# Mutating a nanobody against a Diorhabda thioredoxin-2-like protein

The target, thioredoxin-2-like from Diorhabda: MKILCDRSINIYLNMLVKITDETHMQQQMTEYEQSDQLLVIEFFATWCAPCRAFAPKLAEIAETVPYVPFLLVDVDDCDEIAATYKVMATPYFIFLKRGQVVDKFAGANLEKFKNIIDEHSIAPETVTAVA

The starting nanobody, numbered sequentially along its chain: QVQLVESGGGLVQAGGSLRLSCVVSGSTLRILISGWYRQAPGKQRELVAAINSEGSIKYVDSVKGRFTISKDNAKKTVYLQMNSLKPEDTADYFCNLLLGGKRPLEVWGQGTQVTVSS

Computed backbone of the complex, before any changes:
């Protein structure tokens, strides 16, 4: 994918954030309420084999869209958060823009995951600053 | 409106050290990812080092162990400590920032020249 691999967005880092508790989750949600950028939430469990298989693929994708935040929620560590979002299976994905759900699905569907990111993510505008 | 002030470049002998600084002003937006890139004459711009808001760091293989990226969030400054410099490190070095806000904004500095003589 050219936009995901090219030029001024060749930043080979990502914004993966492991959520530690409900307060941390709320801080992240509030941080991105004012942004038009896609916010991705993955609900996972360490005992979930599809989750473990998906993790390296998610990390690779995150590096191609370093401007997209990904919140990683362990359903056992953060059971009240998982209950709030009615998580019934893992991995489970929720995609938000400005606090509104724009898509969601269960299962380790890599193509669907990529398609949603391509559809909703916003590449940064690039400028050269005045020295 | 956003201003980047890059400094610390210059001429140095092989084996020497330089410290690059990139100071951000004119913006209250959060810095999500900071990086240093370099471009030698006739070559494409390449990543040297990057650091994100969570503290994760990446280096290109050719500088690992010699260069260190760091940041000071209070001063909105990004640093690149360059040790054990080689003639192959000669390039224009550019600061790059990804800023948050309503829409993401990528900002490039104008660059600072580093020349390493043998």
């Amino acid at each position: 994918m050219k936009i995901l691999c090219d030029r001024s967005i060749n930043i080979y880092l990502n914004m993966l954030v492991k959520i530690t508790d409900e307060t941390h989750m709320q801080q992240q949600m509030t941080e991105y309420e004012q942004s038009d950028q896609l916010l991705v939430i993955e609900f996972f469990a360490t005992w979930c084999a599809p989750c473990r298989a998906f993790a390296p693929k998610l990390a690779e994708i995150a590096e191609t869209v370093p401007y997209v935040p990904f919140l990683l929620v362990d359903v056992d560590d953060c059971d009240e958060i998982a209950a709030t979002y009615k998580v019934m299976a893992t991995p489970y994905f929720i995609f938000l823009k400005r606090g509104q759900v724009v898509d969601k699905f269960a299962g380790a569907n890599l193509e669907k995951f990529k398609n949603i990111i391509d559809e909703h993510s916003i590449a940064p505008e690039t400028v050269t600053a005045v020295a | 409106q956003v201003q980047l002030v890059e400094s610390g470049g210059g001429l140095v002998q092989a084996g020497g050290s330089l410290r690059l600084s990139c100071v951000v002003s004119g913006s209250t937006l959060r810095i999500l990812i900071s990086g240093w890139y370099r471009q030698a004459p006739g070559k494409q711009r390449e990543l040297v080092a990057a650091i994100n808001s969570e503290g994760s760091i990446k280096y290109v293989d050719s500088v690992k162990g010699r260069f260190t990226i760091s940041k000071d969030n209070a001063k909105k400054t990004v640093y690149l400590q360059m040790n054990s410099l080689k003639p192959e490190d000669t390039a224009d070095y550019f600061c790059n920032l990804l800023l948050g806000g309503k829409r993401p904004l990528e900002v490039w500095g104008q660059g600072t020249q580093v020349t390493v003589s043998s």

Every structure and binding outcome here was predicted by computer, and none was measured.

1. The first mutant combined A50P in CDR2 with L105I and E106K in CDR3. A50 had touched the target's L13, L105 lay against its E125 and V127, and E106 contacted its P124 and hydrogen-bonded to T126. Predicted binding was weaker. P50 still met L13, but I105 only grazed the target, and K106 lost T126 while keeping its backbone bonds to E125 and V127. Either loss may have mattered.

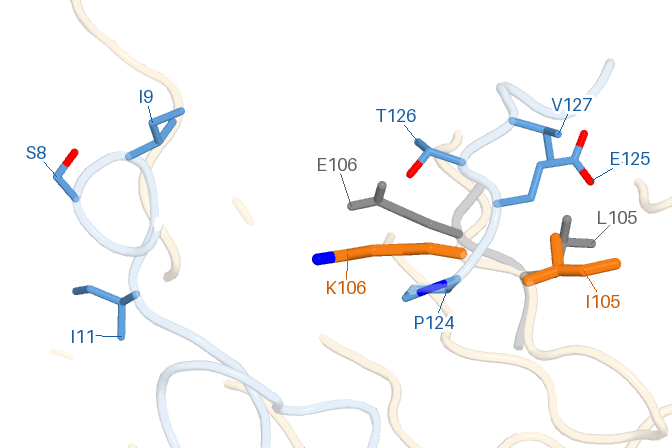
E106K and L105I near the target's P124 to V127, with old side chains in gray, new ones in orange and target residues in blue. In every panel, a dashed line is a polar contact in that particular model; the description keeps to bonds found in a majority of the models.

2. L98W enlarged a CDR3 leucine that rested on the target's Y67 and P124. This weakened predicted binding. The tryptophan added P66, but the nanobody's I33, R103 and E106 each lost a contact, suggesting that the bulky ring displaced its neighbours.

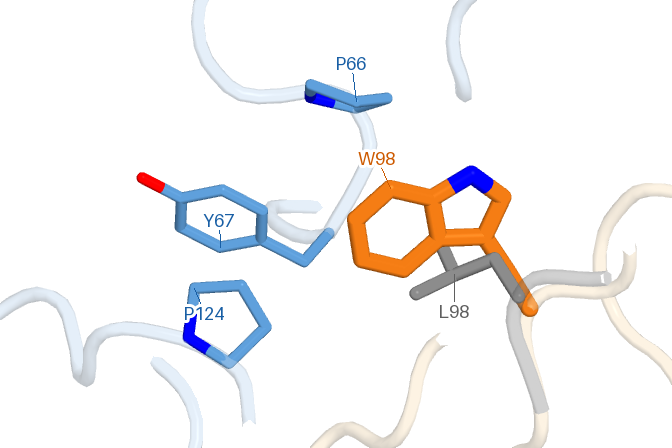
L98W with the target's P66, Y67 and P124.

3. K102H replaced a CDR3 lysine that leaned on the target's D36 and bonded through its backbone to S35 and D36. Predicted binding hardly moved. H102 kept only the backbone bond to D36, while new contacts elsewhere, with the target's M15 and I11, may have compensated.

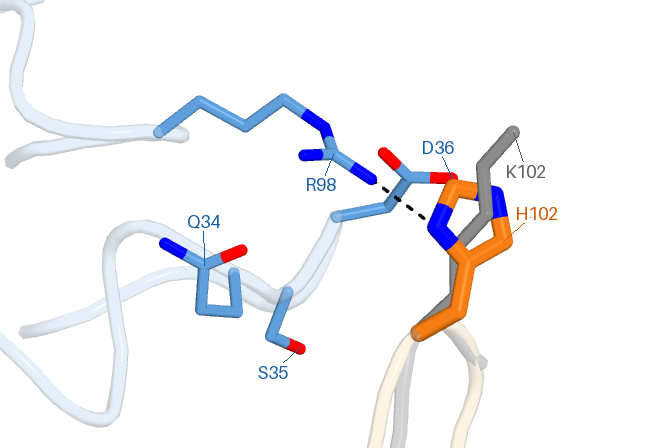
K102H with the target's Q34, S35, D36 and R98.

4. I57T altered a CDR2 residue that only brushed the target's L13. The mutant was predicted to bind about as well as the current lead, still the starting design. Threonine was just as distant, so this position probably contributed little.

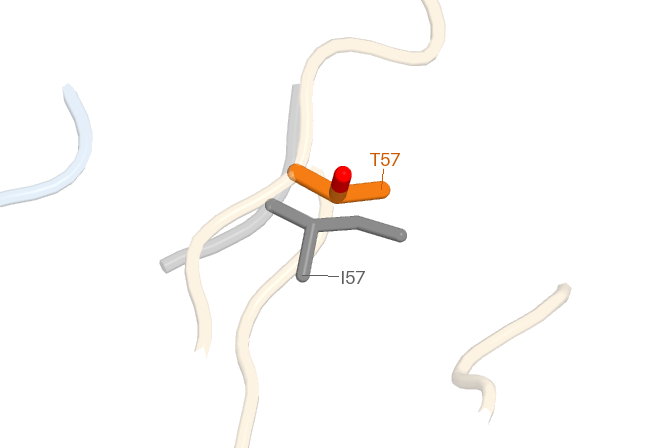
I57T, with no target residue close enough to be drawn.

5. N52S shortened a CDR2 asparagine that touched the target's L13 and hydrogen-bonded to the backbone of N14. Predicted binding stayed level. Serine kept L13 but lost the bond, which therefore seemed dispensable here.

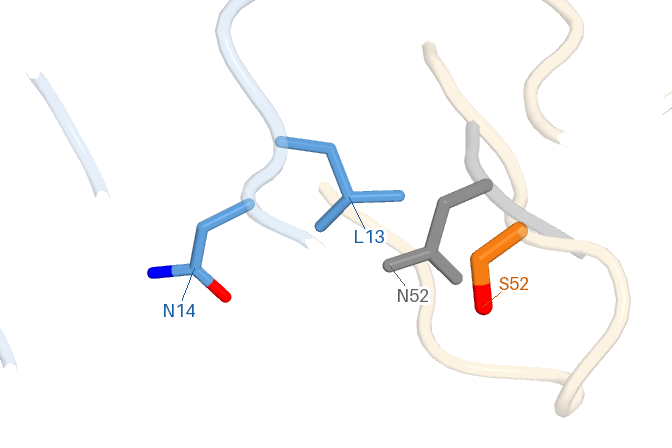
N52S with the target's L13 and N14.

6. A50L, L98Q and E106D came together, at positions facing the target's L13, its Y67 and P124, and its P124 to V127 stretch, respectively. Predicted binding was far weaker, and the nanobody could not be placed reliably. Crowding at 50, polarity in a greasy spot at 98 and a shorter reach at 106 were all possible causes.

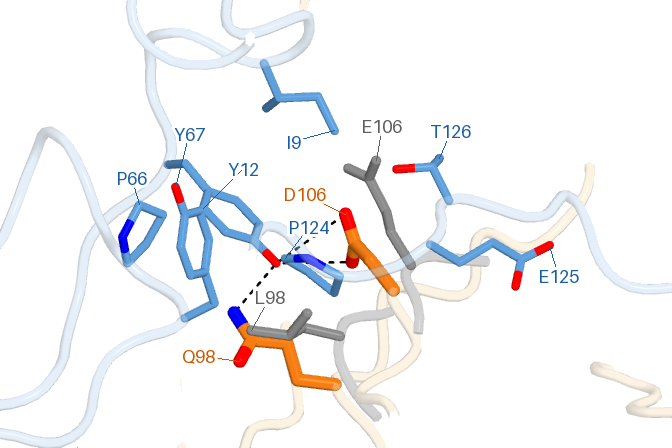
E106D and L98Q with target residues including Y67, P124 and T126.

7. The next mutant carried A50I, N96M and L105Y. A50 had met the target's L13, N96 in CDR3 skimmed its I11, and L105 covered its E125 and V127. Weaker predicted binding followed. I50 and M96 both reached the target's Y12, but the nanobody's L47 lost Y12, I33 lost I11 and L13, and Y105 lost V127. The larger side chains apparently gained contacts at the expense of existing ones.

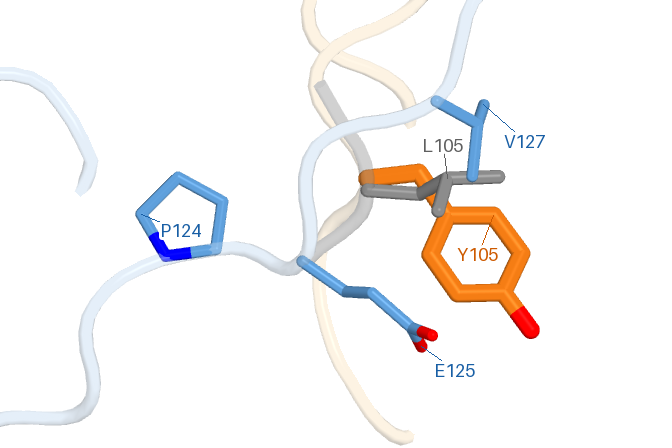
L105Y with the target's P124, E125 and V127.

8. K102R and R103S changed adjacent CDR3 residues that both touched the target's D36, R103 through a salt bridge. Predicted binding was stronger, and this mutant became the current lead. R102 kept the lysine's contacts, despite lying near the target's positive R98, while S103 gave up the salt bridge. Elsewhere, framework residue Y37 engaged the target's I11 and Y12, and the target's M15 swapped contact with the nanobody's L32 for N52. A subtle reseating may have helped, though neither change was tested alone.

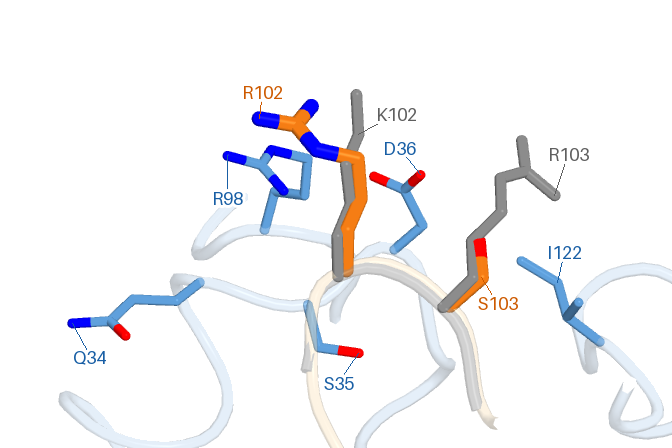
K102R and R103S with target residues including S35, D36 and R98.

9. E54H replaced a CDR2 glutamate that lay against the target's V17. The change strengthened predicted binding and was carried forward. H54 touched both V17 and M15, and the nanobody's L32 regained M15. A largely uncharged ring probably suited these hydrophobic residues better than a carboxylate did.

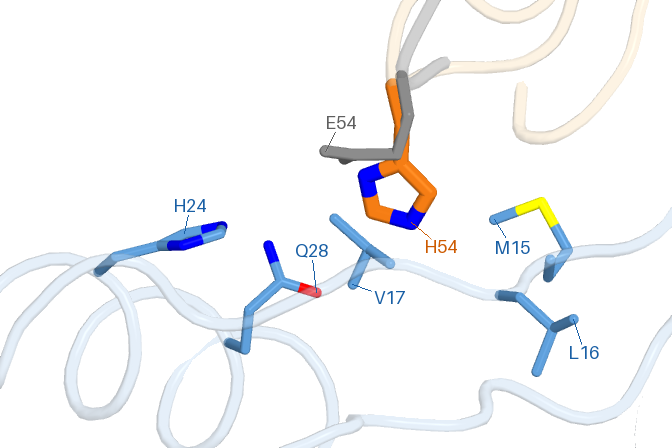
E54H with target residues including M15 and V17.

10. N52S was paired with V107S. In the current lead, N52 contacted the target's L13, N14 and M15, and V107 in CDR3 sat on its V127 and A129. Predicted binding fell sharply. Both serines made only faint contact, the nanobody's L105 came away from the target's E125 and V127, and Y37 lost the target's Y12. Since N52S alone had been harmless in the starting design, losing the hydrophobic valine was the likelier cause.

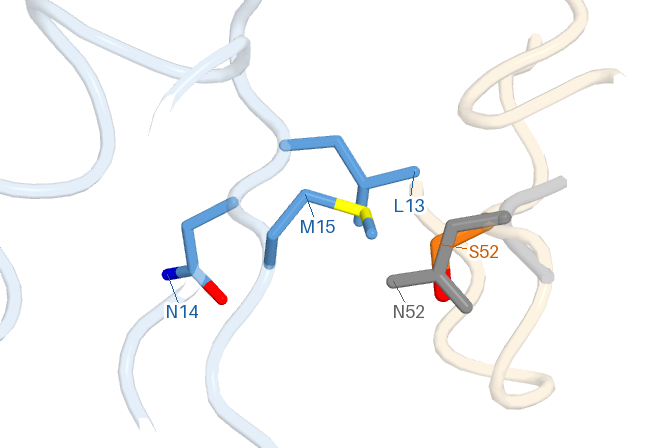
N52S with the target's L13, N14 and M15.

11. R30P removed a CDR1 arginine that formed a salt bridge with the target's E31. Predicted binding was essentially unchanged, so the current lead stayed. Proline scarcely reached E31. The bridge evidently added little, as is common for charge pairs exposed to water.

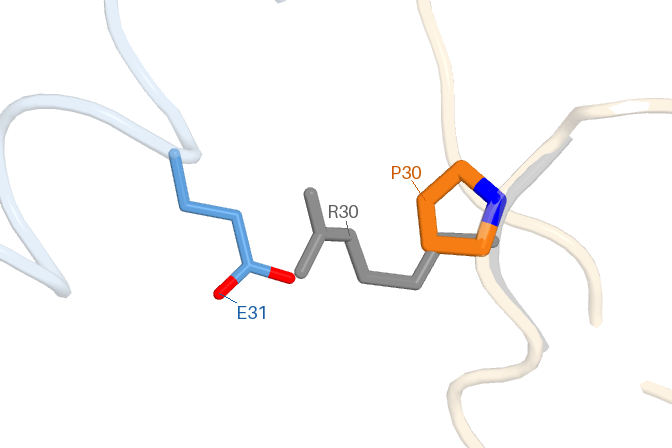
R30P with the target's E31.

12. N52S was then combined with V107G, again altering the residues that faced the target's L13 to M15 and its V127 and A129. The prediction was for much weaker binding, with no dependable arrangement of the complex. Glycine offers no side chain and makes the backbone more flexible. Like mutant 10, this pointed to the valine's importance, although neither isolated it.

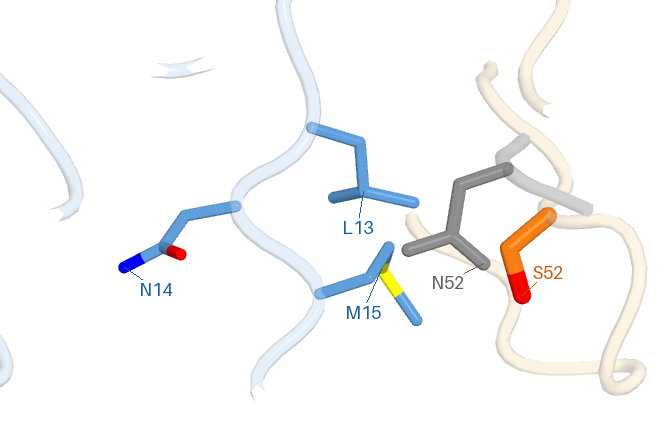
N52S, from the mutant also carrying V107G, with the target's L13, N14 and M15.

13. I33V trimmed one methyl group from a CDR1 residue nestled among the target's I11, L13, M15 and P66. Predicted binding was far weaker. Valine held L13 and M15 but lost I11 and P66, and the nanobody's K58 lost its hydrogen bond to the target's Y12 backbone. Isoleucine's full length seemed necessary to span this hydrophobic cluster.

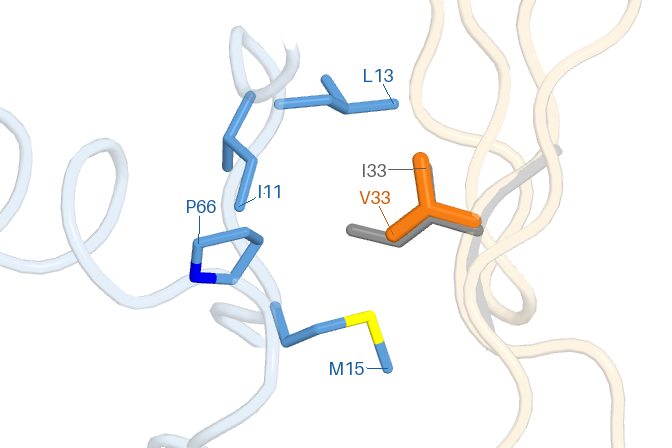
I33V with the target's I11, L13, M15 and P66.

14. I33T, L105F and E106S arrived together. I33 had occupied that same cluster, L105 touched the target's E125 and V127, and E106 contacted its I11 and P124 to V127. Much weaker predicted binding resulted, with the nanobody's position left uncertain. Given I33V, a short, polar threonine might have been enough to explain this, but the CDR3 changes could also have contributed.

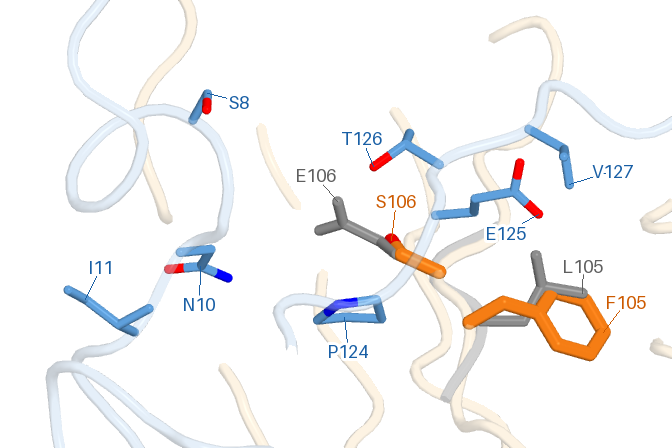
E106S and L105F with target residues including I11 and P124 to V127.

15. L29R, R30P and L32M all lay in CDR1. L29 had no consistent target contact, R30 paired with the target's E31, and L32 touched its M15. Predicted binding grew stronger, making this the current lead. R29 stayed clear of the target and P30 hardly met E31, but M32 reached the target's Y67 as well as M15. With R30P neutral alone, the longer, flexible methionine was a plausible source of the gain, though an effect on loop shape could not be excluded.

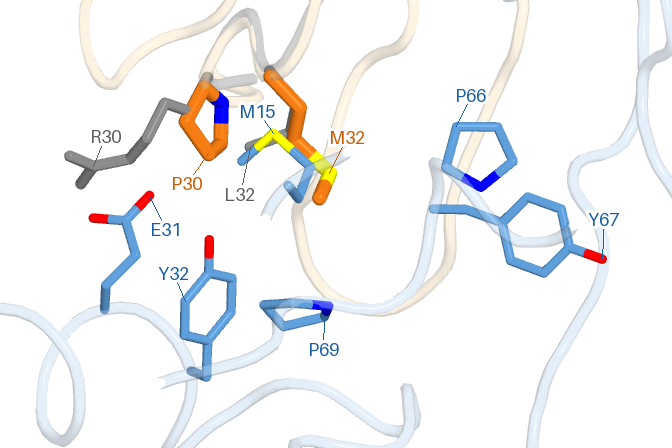
L32M and R30P with target residues including M15, E31 and Y67.

16. A50K, S53L and S56G altered CDR2, where A50 met the target's L13, S53 brushed its M15 and S56 brushed L13. This mutant's predicted binding was far weaker. K50 formed a salt bridge with the target's E63, L53 grazed its Y32, and G56 made no lasting contact. The nanobody's I33 lost I11 and L13, and M32 traded the target's Y67 for Y32. The new charge pair apparently could not replace the disrupted hydrophobic packing.

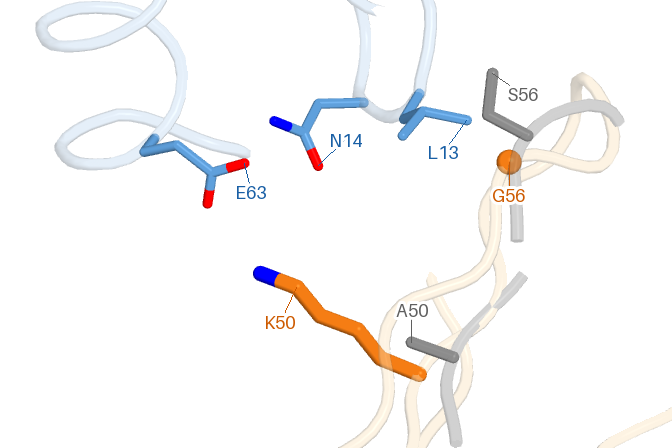
A50K and S56G with the target's L13, N14 and E63.

17. N52W and E106H changed the residues facing the target's L13 to M15 and its I11 and P124 to V127, respectively. Predicted binding weakened greatly, and the nanobody docked differently. W52 now met the target's D118 and I122, while H106 bonded to the S121 backbone and touched I122 and A123. One or both rings may have been unable to fit the original interface.

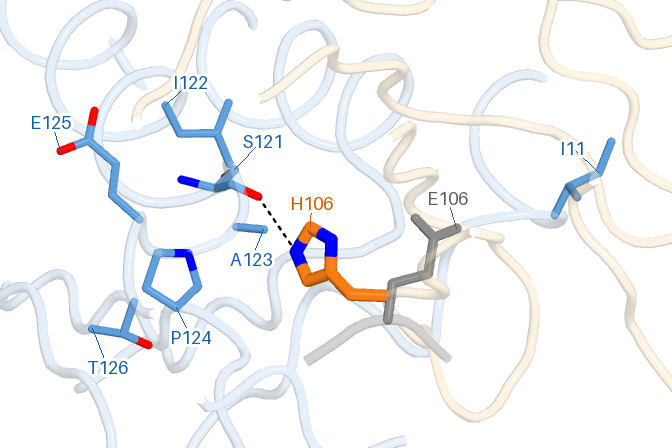
E106H with the target's I11 and S121 to T126.

18. I33G, H54G and R102P were combined. I33 had filled the hydrophobic cluster, H54 touched the target's M15 and V17, and R102 by now held its D36 through both a backbone bond and a salt bridge. Predicted binding was much weaker, and the nanobody shifted. G33 lost its contacts, G54 drifted toward the target's H24 to Y32 region, and P102, lacking both charge and a backbone NH, only skimmed D36. Any of these losses could have contributed.

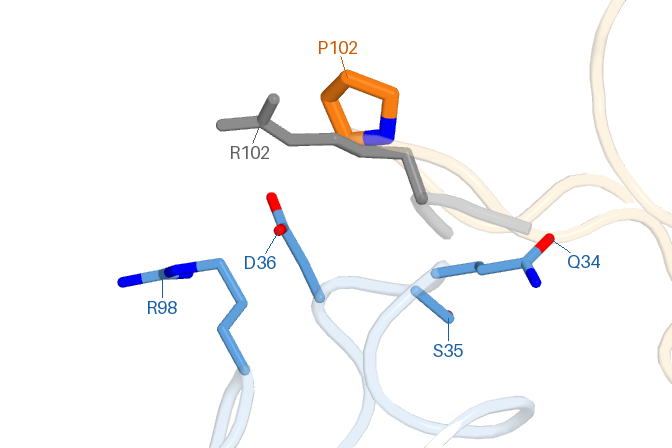
R102P with the target's Q34, S35, D36 and R98.

The best design was mutant 15, carrying L29R, R30P, L32M, E54H, K102R and R103S. Its predicted binding was far stronger than the starting design's, with a confidently modelled interface.

Its sequence: QVQLVESGGGLVQAGGSLRLSCVVSGSTRPIMISGWYRQAPGKQRELVAAINSHGSIKYVDSVKGRFTISKDNAKKTVYLQMNSLKPEDTADYFCNLLLGGRSPLEVWGQGTQVTVSS

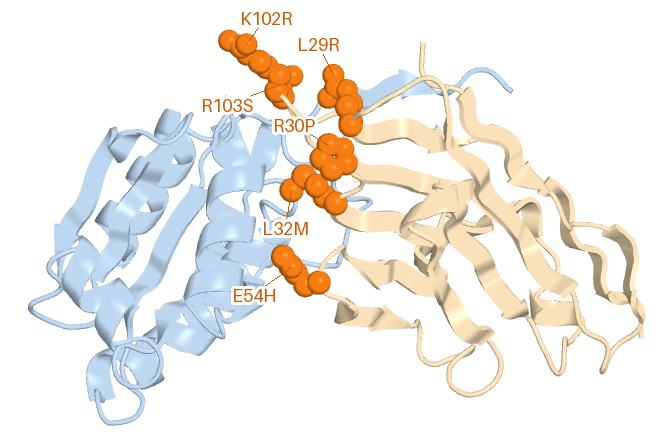
The final complex, with the target in pale blue, the nanobody in pale orange and the changed side chains as orange spheres.

The predictions favored a close hydrophobic fit around the target's I11, L13, M15, P66 and Y67. On the nanobody, that meant isoleucine at 33, leucine rather than tryptophan at 98 and histidine rather than glutamate at 54, probably with methionine at 32 and a small alanine at 50.

They also favored keeping the backbone hydrogen bonds from nanobody residues 104, 106 and 108 to the target's E125, V127 and A129. L105, E106 and V107 looked worth preserving along this stretch, though each was changed only in combination. Arginine at 102 accompanied a gain near the target's D36, whereas the salt bridges from 30 and 103 were expendable. The changes to avoid were shortening I33, stripping the hydrophobic side chain from 107, and adding bulk or charge that pushed established hydrophobic contacts apart.